The target was a nucleotidyltransferase domain-containing protein from Campylobacter, possibly shown as a single domain, and the binder was a nanobody.

Target sequence: MATKNEILTLLKTIKQDYQNFGLSKIGLIGSYAKGTYKENSDIDIIFDVTDELDELSKSDDKCALAYLDMMCDIKNRVELKFNKSVDVVDTGGLQPLRVRELFVKDAIYA
Starting nanobody: QVQLQESGGGLVQPGGSLRLSCAASGFTVSDYSMGWFRQAPGKEREFVAASALGGRFTNYADSVKGRFTISTDNAKNTVYLQMNSLNSGDTAVYYCAAVNRPGFLGPGAELYDYWGQGTQVTVSS

Structure prediction before any mutation:
Amino acid sequence: MATKNEILTLLKTIKQDYQNFGLSKIGLIGSYAKGTYKENSDIDIIFDVTDELDELSKSDDKCALAYLDMMCDIKNRVELKFNKSVDVVDTGGLQPLRVRELFVKDAIYA
Amino acid sequence: QVQLQESGGGLVQPGGSLRLSCAASGFTVSDYSMGWFRQAPGKEREFVAASALGGRFTNYADSVKGRFTISTDNAKNTVYLQMNSLNSGDTAVYYCAAVNRPGFLGPGAELYDYWGQGTQVTVSS
């Protein structure tokens, strides 16, 4: 059974694995962040990347594919570890800024 | 046909250095994610290092950071593992691994589809 702290420990490891590629923030939102989760709750993960990776992923096709590989790895590692459905969202692209701020309001970052 | 062949293993004294090579055929190393793993007797295979985007980005297990360096020579289609400051804990069979995706830096052996036969590294006690 997954707990908030167990998930955050794995997210910290994922951040370390990808930080040199440009993974700058990763965390929880939703029921796990709020402590209201149930046995059937999905795990909701958010992340942000450096400006450099964001720019490279828009201008270089191989870097864009590598960015997607990172997202897949985040999703798959958490799903495999906890045997739960996982949603992963890049919050750096959310617009307008006010919507982004509301979306991440209760986030708990690793 | 994808093939990986490691070489460069051997016996070395503590504090010594070795450079492992992984010659790749059937694919271009710069298009793949490449990794080094190792397995000591009686232990599970463990992550050592990863290279993504043709060597542009790397990741290392904490136990080898600062001592080991993964690199690529794209002209020779070869990946290297430079191992410095070796200690008895580094004794293992070292495996080169590859997958047809450019961006994996994580430690999971399951990320990799192709594996070499391994090369033995022994650090004398």

Residues are numbered sequentially along each chain as shown. Every structure and every outcome below is a computed prediction; no experiment stands behind any of them.

The first trial made two replacements in the binder, L53I in CDR2 and L105W in CDR3. L53 packed against target F21, K62, C63 and A66, while L105 packed on target Y18 and bonded to it through its backbone. The double variant was inferior by the score, and by a large margin, so the starting design remained the incumbent. No reliable placement emerged for either new side chain. The two are not separable here, but the much larger tryptophan may have been hard to fit where leucine had sat.

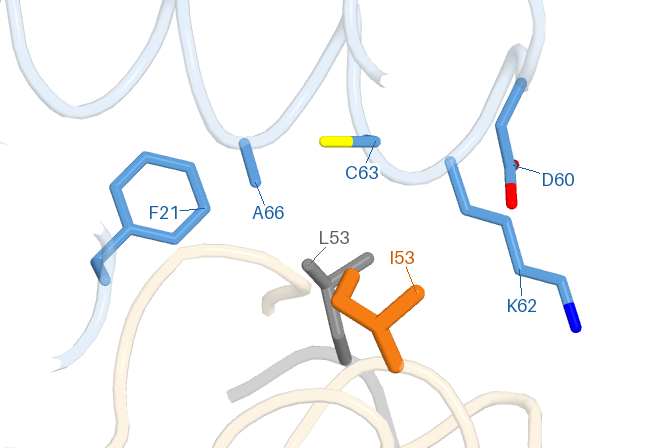
Close-up of L53I, with the old side chain in gray, the new one in orange and target residues F21, D60, K62, C63 and A66 in blue. Dashes in these pictures mark polar contacts in a single prediction; the discussion ignores those that don't recur across predictions.

The next trial paired F57E in CDR2 with E110A in CDR3. F57 lay against target N20 and F21; E110 had no steady contact with the target. The modelled interface deteriorated severely, and the incumbent was kept. The variant's contacts could not be read with confidence. A plausible reason is that a charged glutamate is a poor substitute for an aromatic ring beside target F21, though E110A was changed at the same time.

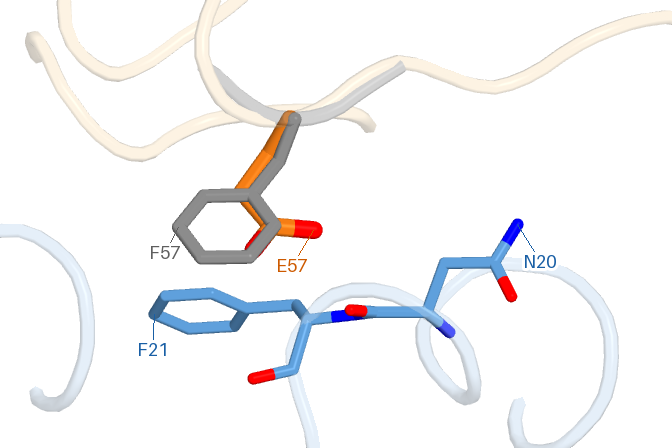
Close-up of F57E, the variant laid onto the earlier design's pose, with target N20 and F21.

G103Q was then tried alone. This CDR3 glycine offered a backbone hydrogen bond to target D69. The replacement was computed to be strongly unfavorable and was not carried forward. The model gave no dependable position for the glutamine. Since glycine has no side chain, the likeliest problem is the added bulk at a point where the loop ran close to the target.

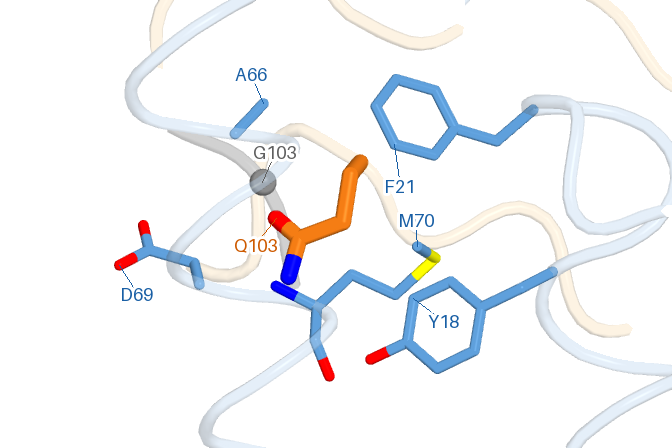
Close-up of G103Q, with target Y18, F21, A66, D69 and M70.

Three replacements came together in the following trial: F57L in CDR2, and L105I and L111V in CDR3. In the incumbent, F57 packed on target N20 and F21, L105 packed on and bonded through its backbone to target Y18, and L111 rested on target D73. Predicted binding was greatly reduced, and the starting design stood. None of the three new residues could be placed reliably. All are nonpolar, so polarity does not account for the loss; the missing aromatic ring at 57 may have contributed, but the trial cannot assign blame.

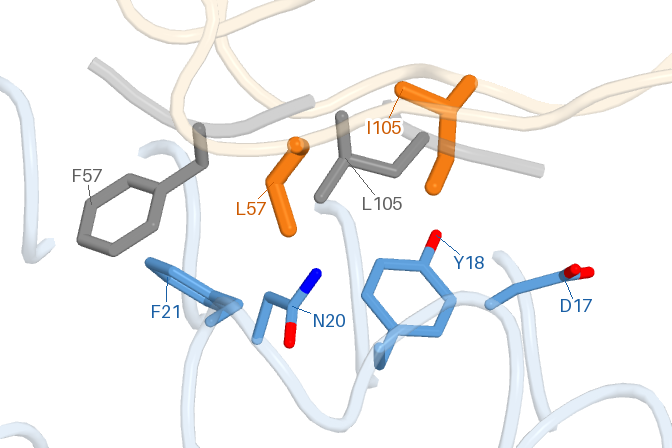
Close-up of L105I and F57L, with target D17, Y18, N20 and F21.

L53A tested the CDR2 leucine by itself, shortening a side chain that packed on target F21, K62, C63 and A66. It was predicted to be highly deleterious, leaving the incumbent unchanged. This time the contacts could be followed: A53 kept only faint contact with target K62 and A66, F57 lost its packing on target N20, and P102 lost target K62 and A66. R56 gained packing on target L56. The small alanine probably left too little nonpolar surface to fill the leucine's place.

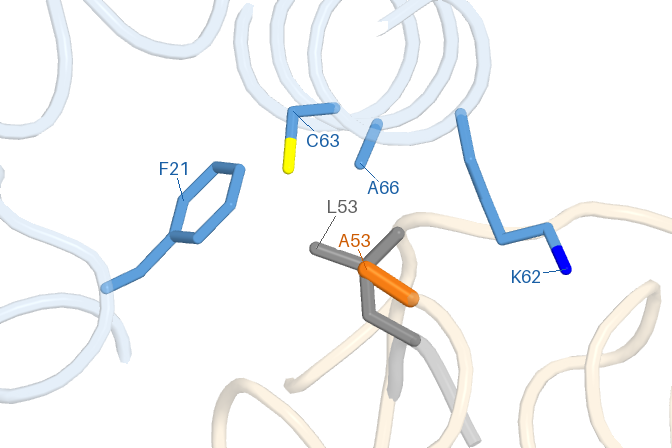
Close-up of L53A, with target F21, K62, C63 and A66.

Another single replacement, G106Y, fell on a CDR3 glycine whose backbone hydrogen-bonded to target Y18. The variant ranked far below the incumbent, which was retained. Its interface was not resolved with any certainty. As with G103, a large side chain was probably hard to accommodate where glycine had let the backbone come close.

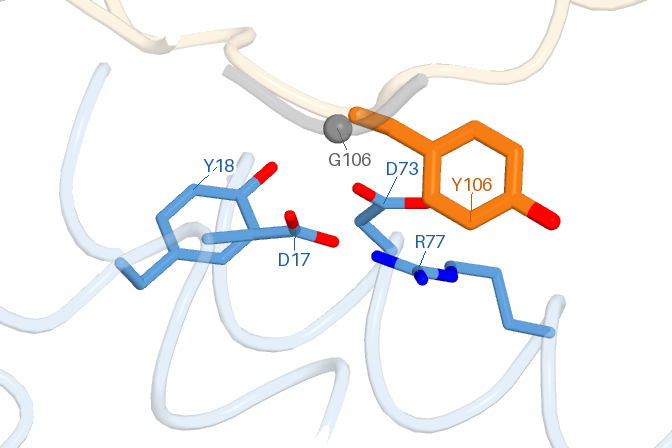
Close-up of G106Y, the variant laid onto the earlier design's pose, with target D17, Y18, D73 and R77.

L105F and L111P were combined next. L105 contributed packing and a backbone hydrogen bond at target Y18, and L111 packed on target D73. The pair was computed to be markedly unfavorable, and neither replacement was kept. The prediction was too uncertain to show what either residue touched. Proline restricts the backbone and may have disturbed the loop, but the larger ring at 105 is an equally open explanation.

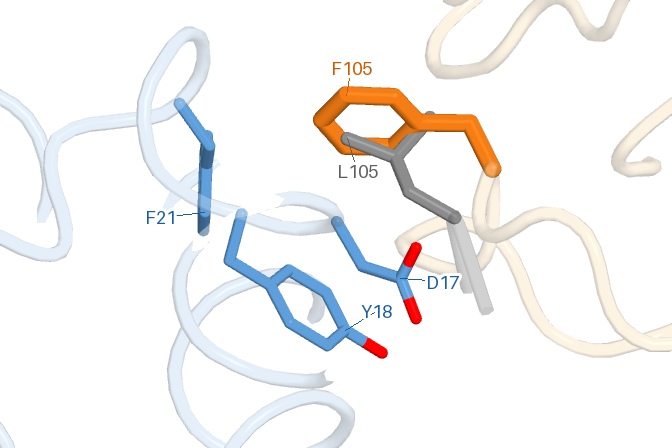
Close-up of L105F, with target D17, Y18 and F21.

The next trial joined G103R to E110S. G103 made its backbone hydrogen bond to target D69, and E110 again had no steady partner. The modelled interface deteriorated by a wide margin; the incumbent survived. No trustworthy contacts were available for R103 or S110. An arginine might have been expected to suit the acidic target D69, so its bulk at a glycine position may have outweighed the favorable charge.

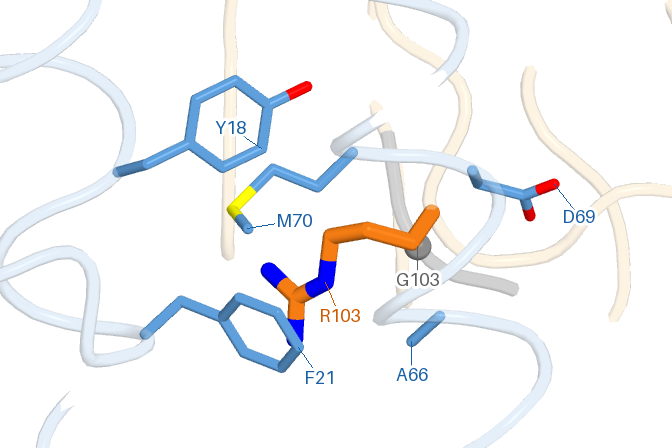
Close-up of G103R, with target Y18, F21, A66, D69 and M70.

L53F and G103W enlarged two positions at once. L53 packed on target F21, K62, C63 and A66, and G103 bonded to target D69 through its backbone. Predicted binding was much reduced, and the design was left as it was. Neither aromatic residue had a well-supported position. Excess size is the simplest inference, although the trial does not show which of the two positions was less tolerant.

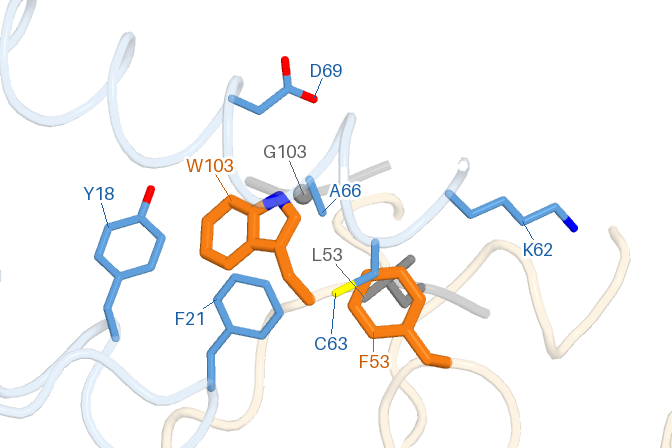
Close-up of L53F and G103W, with target Y18, F21, K62, C63, A66 and D69.

R101D and F104L both altered CDR3. R101 formed a salt bridge with target D69, and F104 packed on target D69 and D73. The combination was far inferior by the score and was dropped. Its contacts remained unresolved. Replacing a positive residue with a negative one opposite target D69 would exchange attraction for repulsion, a likely contributor, while the effect of losing the ring at 104 remains unknown.

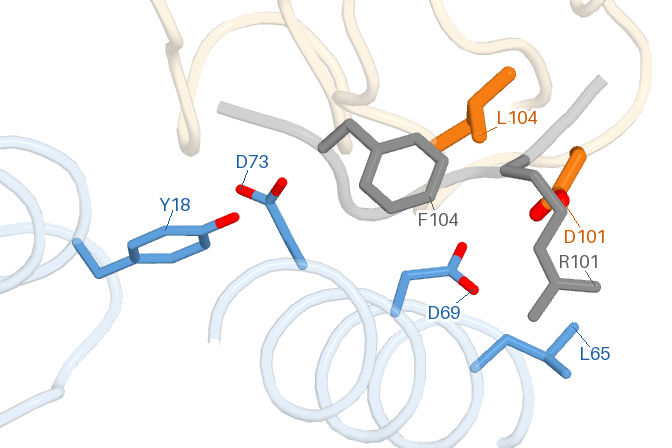
Close-up of F104L and R101D, with target Y18, L65, D69 and D73.

The following trial combined R56I in CDR2 with F104H and L105M in CDR3. R56 only grazed target E52 and L56, F104 packed on target D69 and D73, and L105 packed on and bonded to target Y18. The triple variant was superior by the score and became the new incumbent, carrying I56, H104 and M105 forward. The binder's pose shifted. M105 now packed on target N20 and F21 and shared a backbone-to-backbone hydrogen bond with target D17; H104 packed on target D17 and Y18; I56 made light contact with target L56. F57 gained target L56, N59 gained target N20 and R101 gained target D73, while L53 gave up target F21 and N59 gave up target D17. Methionine's flexible, nonpolar side chain suits the surface beside target F21, but the gain belongs to the three replacements jointly.

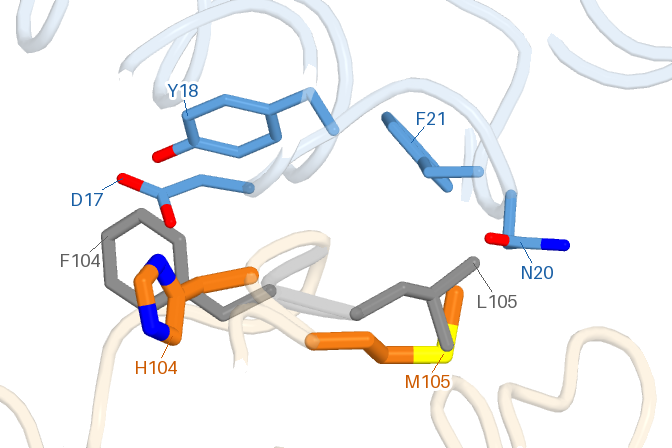
Close-up of L105M and F104H, the old binder laid onto the new pose, with target D17, Y18, N20 and F21.

On this new background, G106A was paired with L111V. G106 now made a backbone-to-backbone hydrogen bond with target D17, and L111 lay only at the edge of that residue. The pair was predicted to be severely deleterious, and the incumbent was held. A106 packed on target D17 without the backbone bond, V111 had no steady contact, and H104 picked up a hydrogen bond to target D17. Loss of the backbone bond is the most visible cost, and even a methyl group may have been enough to disrupt it.

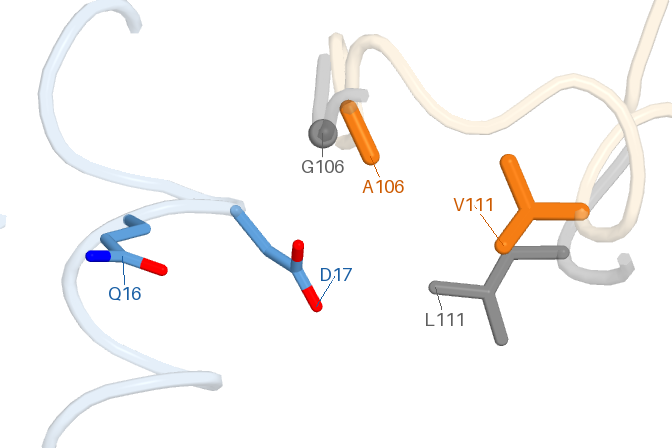
Close-up of G106A and L111V, with target Q16 and D17.

F57P and L111Q followed. F57 packed on target F21 and L56, and L111 still had only marginal contact with target D17. The variant was computed to be unfavorable, though less drastically than the previous pair, and was set aside. P57 packed on target N20 and F21 but no longer on L56, and Q111 made slight contact with target D17 and R77. T58 gained a backbone hydrogen bond to target N20, while L53 lost target C63. Proline's smaller, non-aromatic surface probably covered this nonpolar patch less well.

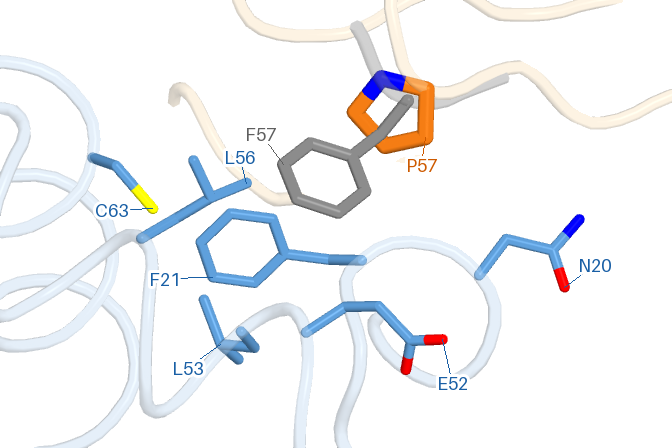
Close-up of F57P, with target N20, F21, E52, L53, L56 and C63.

A109P and L111Y were introduced together in CDR3. A109 had no steady target contact, and L111 touched target D17 only weakly. The modelled interface improved, and P109 and Y111 joined the incumbent. Y111 packed on target T13 and R77, whereas P109 still touched nothing steadily. H104 gained a hydrogen bond to target D17, and P107 gained packing on target Q16. The larger aromatic tyrosine probably supplied contact that leucine could not, though any contribution from the proline is untested.

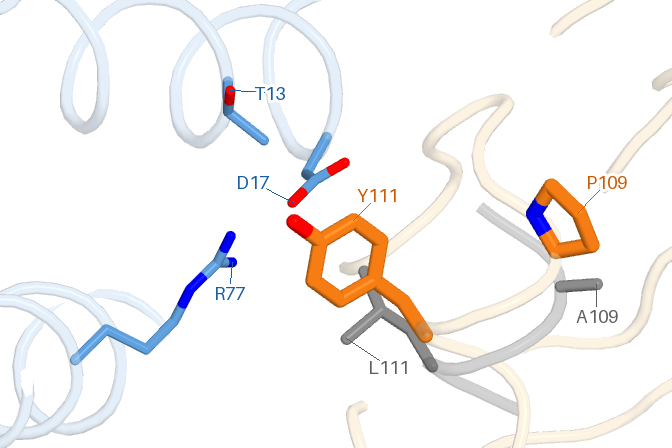
Close-up of L111Y and A109P, with target T13, D17 and R77.

S30T in CDR1 was tested with F57M in CDR2. S30 hydrogen-bonded to target K62, and F57 packed on target F21, E52 and L56. Predicted binding was reduced, and neither replacement was adopted. T30 preserved the bond to target K62, but M57 packed only on target F21. The narrower contact at 57 is the likelier source of the loss, since methionine lacks the broad aromatic face of phenylalanine.

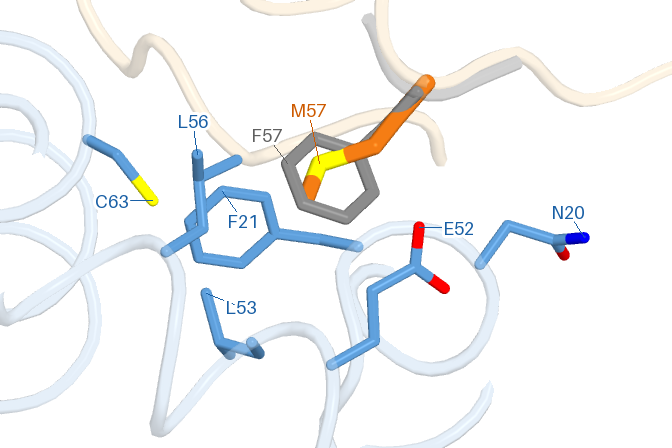
Close-up of F57M, with target N20, F21, E52, L53, L56 and C63.

F57W and H104W placed tryptophan in CDR2 and CDR3. F57 packed on target F21, E52 and L56; H104 packed on target D17 and Y18 and hydrogen-bonded to D17. The pair proved far inferior by the score, so the incumbent was unchanged. W57 retained its predecessor's contacts and added target L53, and W104 reproduced those of histidine. P107 lost target Q16. That one loss hardly explains so large a decline; strain from the added bulk is possible but not visible in the contacts.

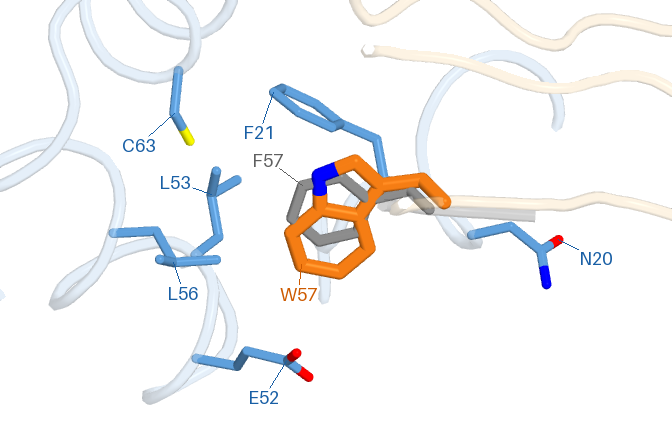
Close-up of F57W, with target N20, F21, E52, L53, L56 and C63.

L53E and Y111S were tried next. L53 packed on target K62 and C63, and Y111 packed on target T13 and R77. The modelled interface deteriorated heavily, and both replacements were discarded. The binder adopted a different pose, with E53 packing on target K62 and S111 only brushing target D73. Glutamate's charge could suit the lysine, but it also removed a nonpolar side chain, while serine was too small to replace tyrosine's contacts. Their separate effects cannot be told apart.

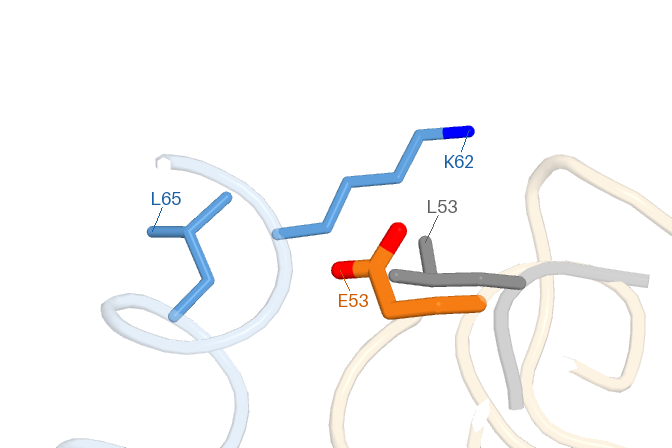
Close-up of L53E, the old binder laid onto the new pose, with target K62 and L65.

H104F changed one CDR3 residue, restoring the phenylalanine of the starting design at a position where histidine packed on target D17 and Y18 and hydrogen-bonded to D17. The replacement was computed to be favorable, and F104 entered the incumbent. It kept the packing on target D17 and Y18 but not the hydrogen bond. A less polar ring against target Y18 may have more than repaid that loss.

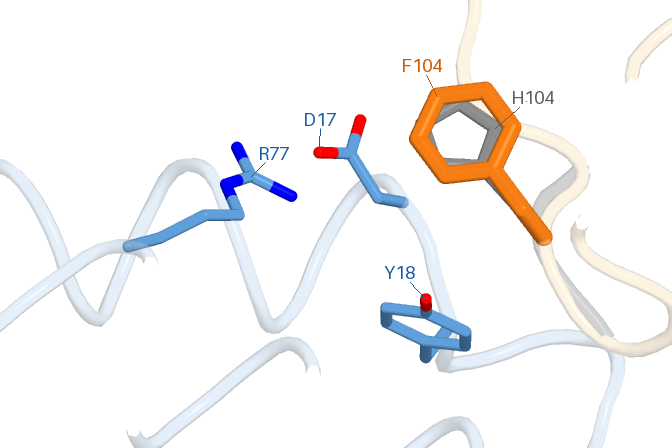
Close-up of H104F, with target D17, Y18 and R77.

That variant was the overall best. It differed from the starting design by R56I, L105M, A109P and L111Y, and was predicted to be far better.

Best design: QVQLQESGGGLVQPGGSLRLSCAASGFTVSDYSMGWFRQAPGKEREFVAASALGGIFTNYADSVKGRFTISTDNAKNTVYLQMNSLNSGDTAVYYCAAVNRPGFMGPGPEYYDYWGQGTQVTVSS

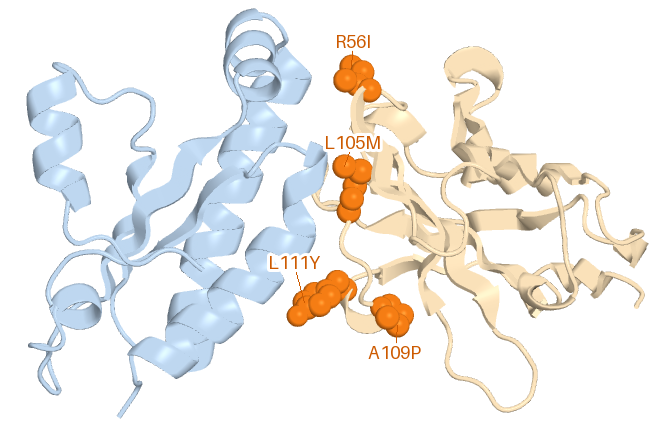
The whole final complex, with the target in pale blue, the binder in pale orange and the side chains that differ from the start as orange spheres.

For this target, the predictions favor a binder that joins a nonpolar, partly aromatic center to well-placed charges. In CDR2, position 53 favored leucine, which packed on target K62 and C63 in the best design. Alanine alone was far worse, and isoleucine, phenylalanine and glutamate also failed, each alongside another replacement. Position 57 favored phenylalanine against target F21 and L56; glutamate, leucine, proline, methionine and tryptophan all did worse, though never in isolation.

In CDR3, position 104 favored an aromatic, nonpolar side chain against target Y18, with phenylalanine directly outperforming histidine. Methionine at 105 suited target N20 and F21, and tyrosine at 111 suited target R77, where it both packed and hydrogen-bonded in the best design. Both arrived with other replacements, so their individual worth is uncertain. Glycine appeared important at 106, where the backbone bonded to target D17, and at 103, although 103 was tested only in the original pose.

Charge mattered at the edges. R101 formed salt bridges with target D69 and D73, while D31 paired with target K62 and S30 hydrogen-bonded to it. The predictions advise against placing an acid opposite target D69 and D73, adding side chains at the two glycines, or trimming the nonpolar residues at 53 and 57. They also caution that retained contacts do not guarantee a good result: the double tryptophan variant kept nearly all of its contacts and still fared far worse.